The target is signal recognition particle 19 kDa protein from Candidatus Bathyarchaeota archaeon.

Target sequence: MGLKRPNRQIIWPSNIDSTKTRLQGRKIPLPRAIRQPSLKEVVEAARALELDPQPTEKAAKPGTTWDKTGYIEIKKTGSKIQTLKGIAGEVAKIRQRQIPPPPIQAKKR

Starting antibody Fv, numbered sequentially along each chain: VH: EVQLEQSGAELMKPGASVKISCKATGYKSTNYHVEWIKQRPGHSLEWIGEIYMGEKKAYYNEKVKGKVTFTADASSNTAYMQLSSLTSEDSAVYYCARWPGLNRYWGQGTTLTVSS VL: DIELTQSPATLSVTPGDSVSLSCRASQSIGGNLHWYQQKSHESPRLLIKYADTLASGIPSRFSGSGSGTDFTLSINSVETEDFGVYFCQQDHSSVSTFGGGTKLDIK

Co-folded model of the target and the binder:
Amino acid sequence: MGLKRPNRQIIWPSNIDSTKTRLQGRKIPLPRAIRQPSLKEVVEAARALELDPQPTEKAAKPGTTWDKTGYIEIKKTGSKIQTLKGIAGEVAKIRQRQIPPPPIQAKKR
Amino acid sequence: EVQLEQSGAELMKPGASVKISCKATGYKSTNYHVEWIKQRPGHSLEWIGEIYMGEKKAYYNEKVKGKVTFTADASSNTAYMQLSSLTSEDSAVYYCARWPGLNRYWGQGTTLTVSS
Amino acid sequence: DIELTQSPATLSVTPGDSVSLSCRASQSIGGNLHWYQQKSHESPRLLIKYADTLASGIPSRFSGSGSGTDFTLSINSVETEDFGVYFCQQDHSSVSTFGGGTKLDIK
């Protein structure tokens, strides 16, 4: 099963969510997880890692059908757990990062 | 395979400006960031900042404000760093780096020597 | 800026020894810490990403651990090719920073 894979994998926000149990879908340790990550943050994180995210909004993970967070489909570049740790790290960075003034577009004088 | 090729060594006089290039080869994505890192002899690595190649958005270390300008030519997969008003403290090896997936690739480094 | 303090500054060992290198952050950086090896006249080489994930092509004798403020790079049974300088980097904040480095020397 699966040698004809699309070389893509599914990532749910619950996979890195510190407010979820492992049964509810969290796949990384709590110290590495993110509190209530949004789909938008997960998309931006995956884009920063060049994972080519394709989001689907308002979908619910099997087993938590009430939680319609959506998911992303990304290209596979390593194990799912390693990828989730990277995405979580990038979400944390997005939350911490201040956006500087816009790049000096065309140097005004 | 992705490679980062930097422009060659530069010998400059104080007060001048220099532009260092970093070209990505072997990979054709333009949706990535290029980071720039400085290393003076006997010192640790110092993050200068980064530029998004597609949007051409740049983010700078506050310590280099006014010294450094990042630009990019997405059609040639080349990022540029310009340093102005050079002093001896700008003498260093400058690296570019990028983050495809969970990997990190570094350029070979560009040595800048500023001397009178 | 988040300061990273690496210790020891220099570590002299014999091939076959096992070693641990420390990196301490001035505030929590979660798991956003990366480890590099740099040999003389070479670019840094990524060893460990996100605290504990071994980079592609890096021997399994290297491992990383930690989160928050305290991080460790371990080398099990040092080989002669492992001598050089090791740096940690955080990219949790808007300004990334590097530690001062640990030089691993032949005893």

Nothing here is measured; all structures and outcomes are computed predictions.

After heavy-chain K to T at position 28, Y to R at position 32 and N to T at position 103, does the antibody bind more or less avidly?

Prediction: Apparently neither. Heavy-chain Y32 rests against target E50. Arginine keeps that contact and reaches target R47, where like-charge repulsion may cancel the added packing. Positions 28 and 103 make no lasting contact either way. The starting design remains the incumbent, the best so far.

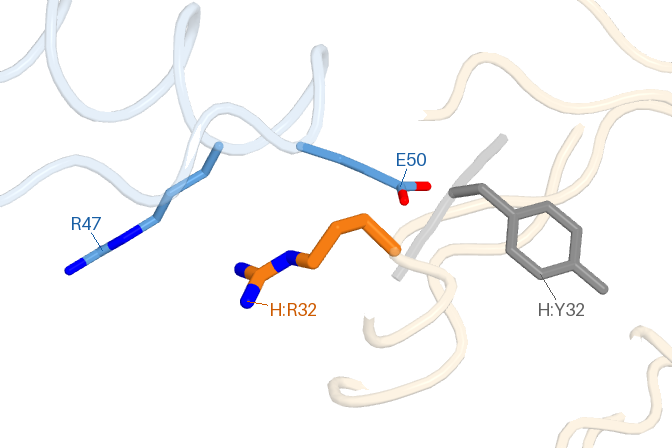
Heavy-chain Y (gray) to R (orange) at position 32, with target R47 and E50 (blue). These views use one predicted model apiece and draw its polar contacts as dashes; the description keeps to bonds found in a majority of the models.

Do heavy-chain Y to L at position 59 and G to Q at position 101 hurt binding?

Prediction: No, binding is essentially unchanged. Heavy-chain Q101 keeps glycine's backbone hydrogen bond to target L49 and adds packing against target T77, while leucine loses the tyrosine's contact with target I99. Gain and loss may balance, and neither replacement is kept.

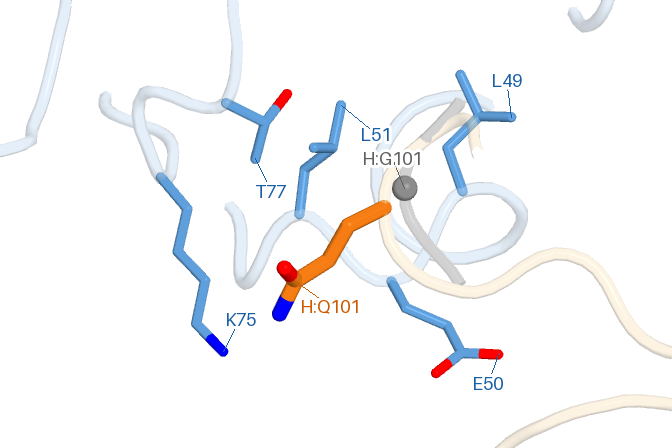
Heavy-chain G to Q at position 101, with target L49 and T77.

Would ordering heavy-chain Y to E at position 59, with light-chain N to L at position 32 and D to N at position 91, give me a better binder?

Prediction: No, a far worse one, with no dependable pose. Leucine cannot reproduce light-chain N32's hydrogen bond to the target G89 backbone, and asparagine lacks the charge for light-chain D91's salt bridge to target K93. The heavy-chain ring against target I99 also goes. Any of these could matter.

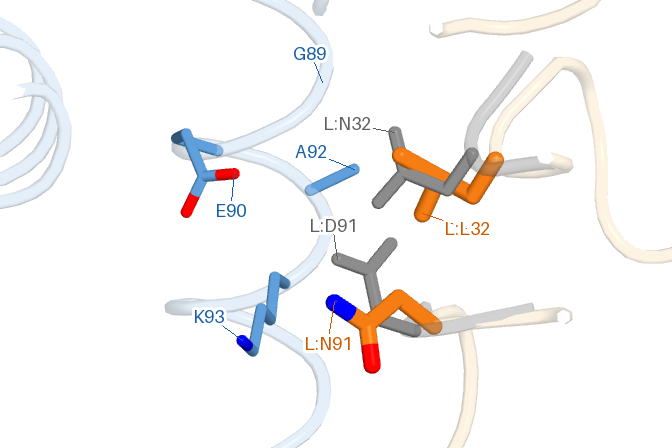
Light-chain N to L at position 32 and D to N at position 91, with target G89 and K93.

Verdict on heavy-chain S to W at position 29 and G to R at position 101, with light-chain Y to S at position 50?

Prediction: Strongly detrimental, leaving the placement uncertain. Light-chain Y50 lies over target G86 and G89 and hydrogen-bonds with target R32 and E90. Glycines leave a flat helix face that suits a ring, which serine probably cannot cover. The bulkier heavy-chain residues may also crowd the interface.

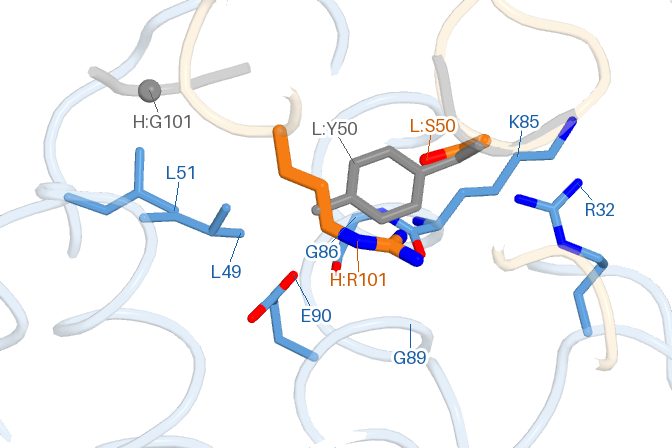
Overlay of light-chain Y to S at position 50 and heavy-chain G to R at position 101, with target L49, G86 and G89.

After light-chain A to S at position 51 and S to T at position 94, is binding tighter or weaker?

Prediction: It looks unchanged, so the incumbent stays. These conservative replacements preserve the contacts: position 51 still grazes target R32, and position 94 still leans on target R97.

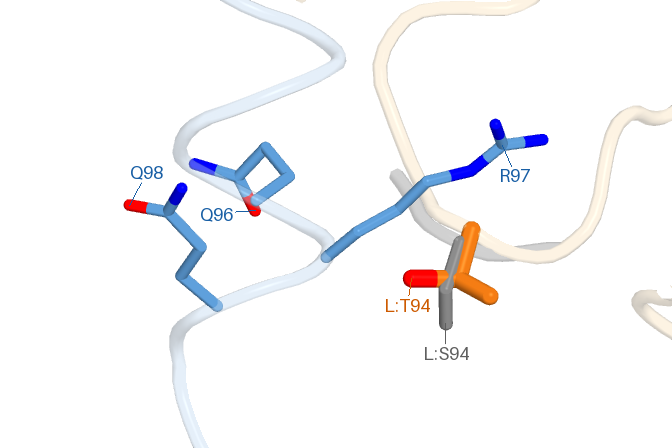
Light-chain S to T at position 94, with target Q96 and R97.

Do heavy-chain Y to F at position 27, R to Q at position 98 and G to S at position 101 hurt binding?

Prediction: Yes, severely, and no reliable complex emerges. Heavy-chain Y27 hydrogen-bonds to target K75, and heavy-chain R98 forms a salt bridge with target E50. Removing the hydroxyl and the charge plausibly costs both, although serine's effect beside target L49 cannot be separated out.

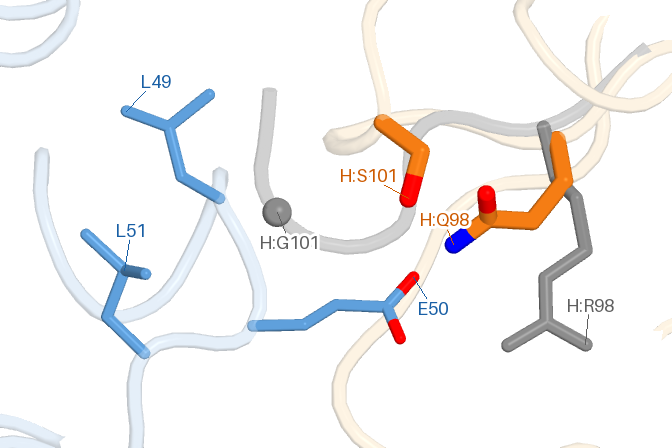
Overlay of heavy-chain R to Q at position 98 and G to S at position 101, with target L49 and E50.

Would heavy-chain K to M at position 56 and L to H at position 102, with light-chain H to E at position 92, give me a better binder?

Prediction: No, a much worse one, whose contacts cannot be trusted. In the incumbent, heavy-chain L102 meets target Q82, light-chain H92 meets target Q96, and heavy-chain K56 has no stable partner. A polar ring or a negative charge may suit those packing sites poorly.

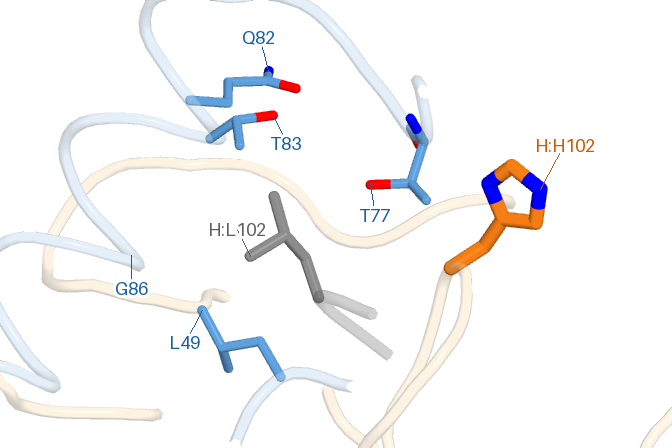
Overlay of heavy-chain L to H at position 102, with target L49, Q82 and T83.

Verdict on light-chain G to L at position 31 and Y to W at position 50?

Prediction: Highly detrimental, with no settled pose. Tryptophan is aromatic but larger, and lacks tyrosine's hydroxyl for bonding to target E90. Together with the earlier serine variant, this suggests a specific need for tyrosine, though leucine could also crowd target R32, which glycine only brushes.

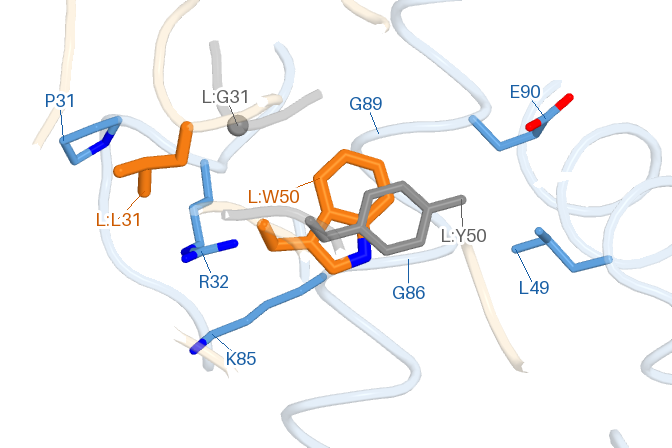
Light-chain G to L at position 31 and Y to W at position 50, with target R32, G86 and E90.

After heavy-chain G to S at position 101, with light-chain T to I at position 53 and H to Y at position 92, is binding more or less avid?

Prediction: More avid, it seems, and this variant becomes the incumbent. Heavy-chain S101 retains the backbone bond to target L49, adding a hydrogen bond to target K75 and packing against target T77. Light-chain I53 extends its contact from target Q82 to K85, perhaps using the lysine's hydrocarbon stem. Light-chain Y92 keeps contact with target Q96, hydrogen-bonds to it and reaches target A92.

Elsewhere, light-chain S94 eases off target R97, and heavy-chain E55 approaches the like-charged target E44. No single replacement can take the credit.

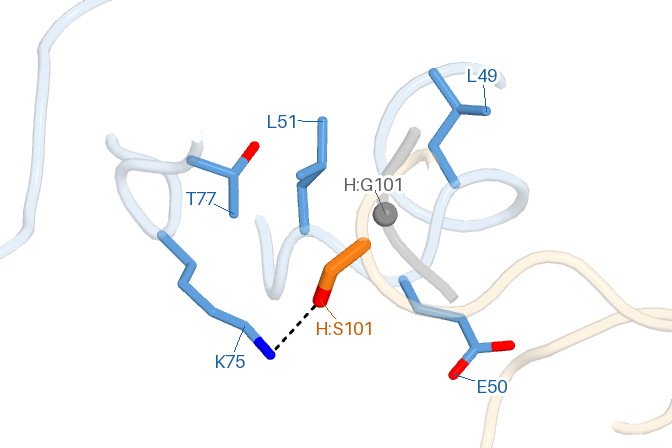
Heavy-chain G to S at position 101, with target L49, K75 and T77.

Do light-chain D to T at position 91 and S to T at position 94 hurt binding?

Prediction: No, they help, and both join the incumbent. Light-chain D91 sits near the similarly negative target E90, whereas neutral threonine merely skims target K93. Light-chain T94 restores packing against target R97, and heavy-chain Y27 gains packing against target E50. Since T94 appears earlier in a neutral variant, relief of repulsion is a plausible, unisolated cause.

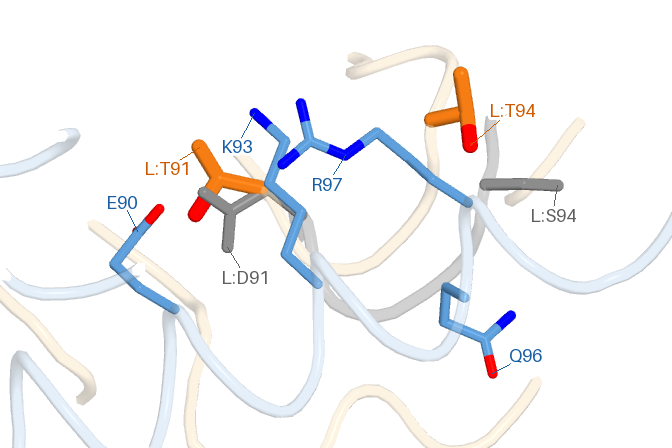
Light-chain D to T at position 91 and S to T at position 94, with target E90, K93 and R97.

Would ordering heavy-chain L to G at position 102 and light-chain T to P at position 94 give me a better binder?

Prediction: No, an equivalent one, so neither is kept. Glycine gives up leucine's packing against target L49 and T83, but takes over the backbone bond to L49 from heavy-chain S101. Light-chain Y50 also meets L49, and proline contacts target Q96 and R97. These adjustments may compensate.

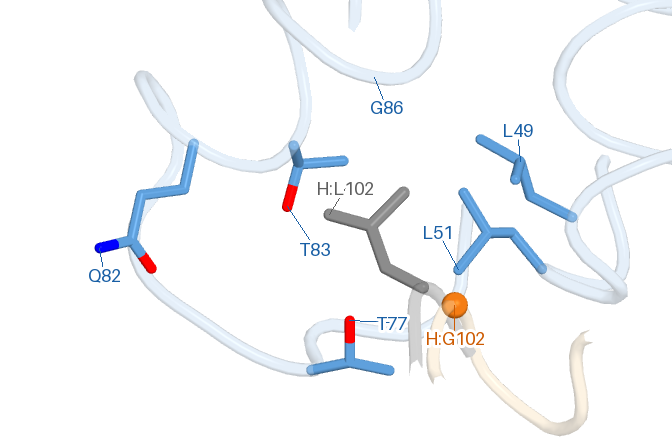
Heavy-chain L to G at position 102, with target L49 and T83.

Verdict on heavy-chain E to T at position 50, with light-chain D to F at position 52 and Y to D at position 92?

Prediction: Very detrimental, without a credible pose. Heavy-chain E50 pairs with target K93 in the incumbent, and light-chain D52 with target R32 and K85. Removing both acids and the ring against target A92 and Q96 probably strips several anchors at once.

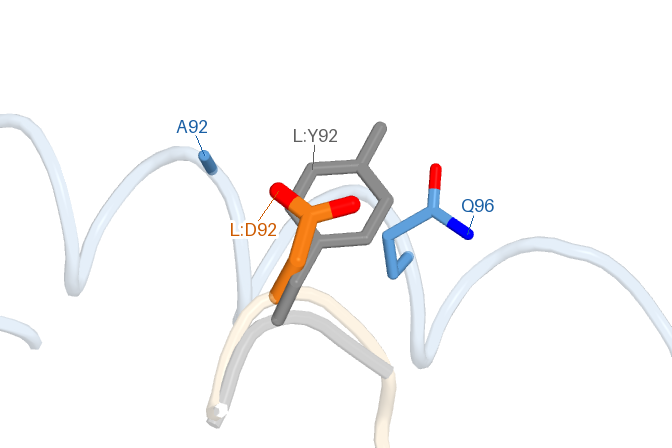
Overlay of light-chain Y to D at position 92, with target A92 and Q96.

After heavy-chain E to S at position 55 and light-chain G to L at position 30, is binding stronger or weaker?

Prediction: Apparently neither, and the incumbent stands. Serine removes a like charge near target E44, while leucine only brushes target P31, I34 and A92. Any benefit may be offset as heavy-chain Y52 loses packing against target R97 and heavy-chain S101 loses a bond to target T77.

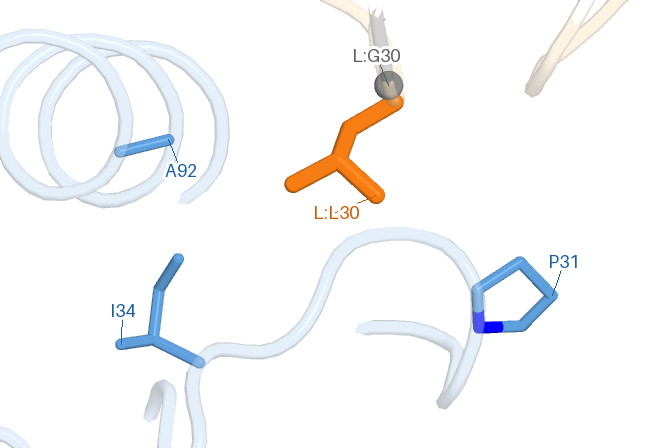
Light-chain G to L at position 30, with target P31, I34 and A92.

Does heavy-chain Y to H at position 27, with light-chain G to Q at position 31 and T to Y at position 94, hurt binding?

Prediction: Yes, greatly, and the antibody sits differently. Heavy-chain position 27 loses its hydrogen bond and packing with target E50, and light-chain Q31 finds no partner. Light-chain position 94 leaves target R97 for L39, K40, V43 and E57. Its original site accepts serine, threonine and proline, so tyrosine may be too large.

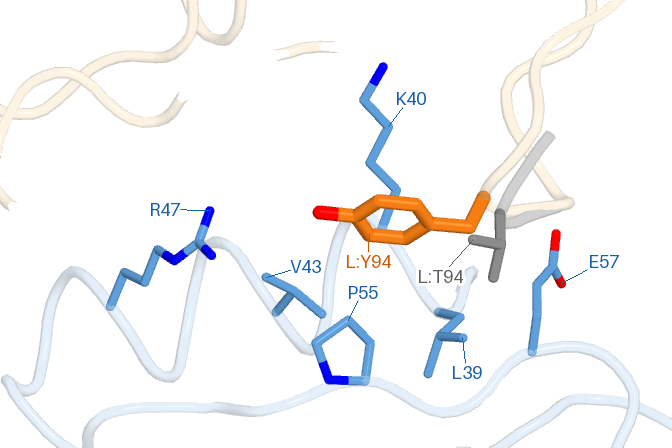
Overlay of light-chain T to Y at position 94, with target L39, K40, V43 and E57.

Would heavy-chain A to T at position 58 and light-chain A to E at position 55 give me a better binder?

Prediction: No, a comparable one, which is not adopted. Neither position engages the target consistently, before or after. Target R97 gains a hydrogen bond with light-chain T94 but loses packing from heavy-chain Y52.

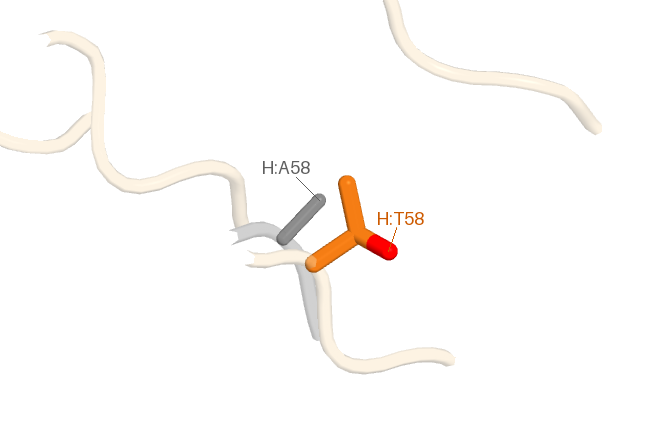
Heavy-chain A to T at position 58, with no target residue near enough to draw.

Verdict on heavy-chain L to N at position 102 and N to D at position 103?

Prediction: Neutral, so the incumbent holds. Like glycine, heavy-chain N102 trades side-chain packing for a backbone bond to target L49, which light-chain Y50 again contacts. This may make leucine dispensable. Position 103 loses only a glancing contact with target T77.

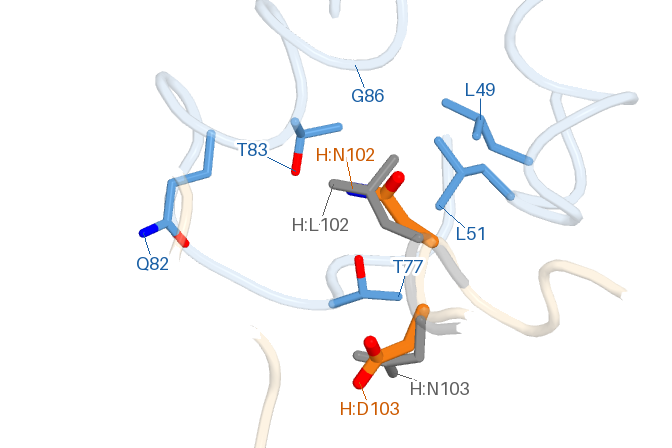
Heavy-chain L to N at position 102 and N to D at position 103, with target L49 and T77.

After heavy-chain S to I at position 29, with light-chain D to K at position 52 and I to Y at position 53, is binding more or less avid?

Prediction: Far less avid, it seems, and in another pose. Lysine puts a positive charge where aspartate pairs with target R32 and K85, a likely source of repulsion. Heavy-chain S29's hydrogen bond to target E50 also disappears, and light-chain position 53 moves from target Q82 and K85 to R95 and Q96.

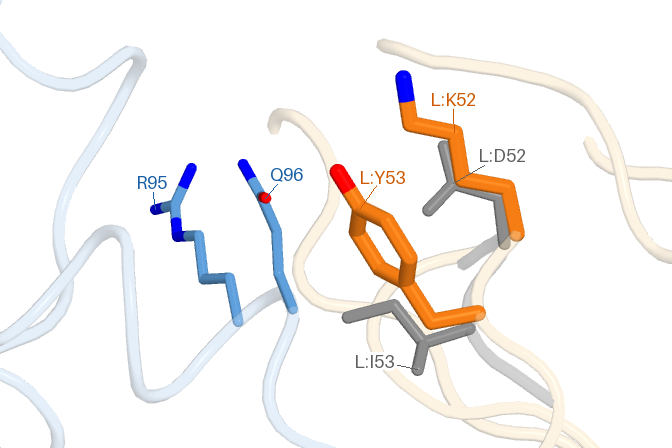
Overlay of light-chain D to K at position 52 and I to Y at position 53, with target R95 and Q96.

Do heavy-chain Y to R at position 32 and L to G at position 102, with light-chain G to L at position 30, hurt binding?

Prediction: No, binding is about the same, and none is kept. Heavy-chain position 32 leaves target E50 for a salt bridge with target E44, perhaps offsetting the lost bridge between heavy-chain R98 and target E50. Glycine again bonds to the target L49 backbone, and light-chain L30 just grazes target P31 and A92.

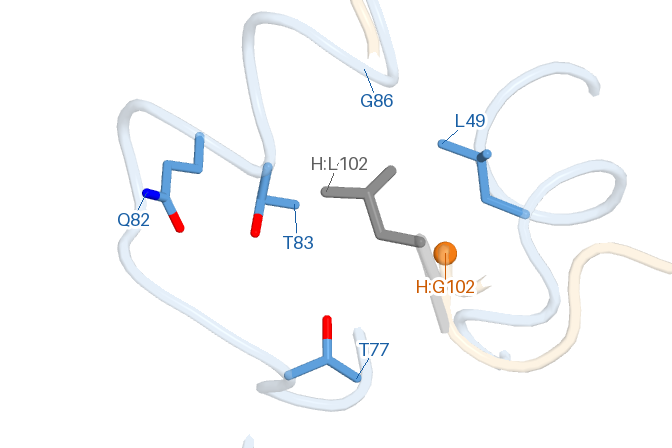
Heavy-chain L to G at position 102, with target L49, T77 and T83.

The best design overall carries heavy-chain S101 and light-chain I53, T91, Y92 and T94, and is predicted to bind far better than the start.

Final sequence: VH: EVQLEQSGAELMKPGASVKISCKATGYKSTNYHVEWIKQRPGHSLEWIGEIYMGEKKAYYNEKVKGKVTFTADASSNTAYMQLSSLTSEDSAVYYCARWPSLNRYWGQGTTLTVSS VL: DIELTQSPATLSVTPGDSVSLSCRASQSIGGNLHWYQQKSHESPRLLIKYADILASGIPSRFSGSGSGTDFTLSINSVETEDFGVYFCQQTYSTVSTFGGGTKLDIK

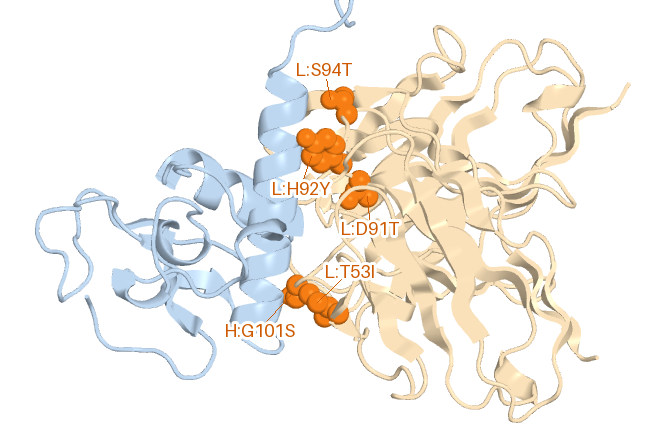
The final complex, with the target pale blue, the binder pale orange and the replaced side chains as orange spheres.

Along the target helix from Q82 to R97, the predictions favor light-chain Y50 over the glycines, light-chain N32 bonding to the backbone, and acids at light-chain 52 and heavy-chain 50 facing basic residues. They also favor, on the light chain, hydrophobic I53, neutral T91, aromatic Y92 and a compact residue at 94. Around target L49, E50 and K75, they favor hydrogen bonding from heavy-chain Y27, S29 and S101, with heavy-chain R98 supplying positive charge. Heavy-chain 102 tolerates leucine, glycine or asparagine.

The predictions disfavor replacing light-chain Y50, removing or reversing the charge at light-chain 52, placing a large ring at light-chain 94, and dropping several polar anchors together. Because every variant combines replacements, each single-position preference remains an inference.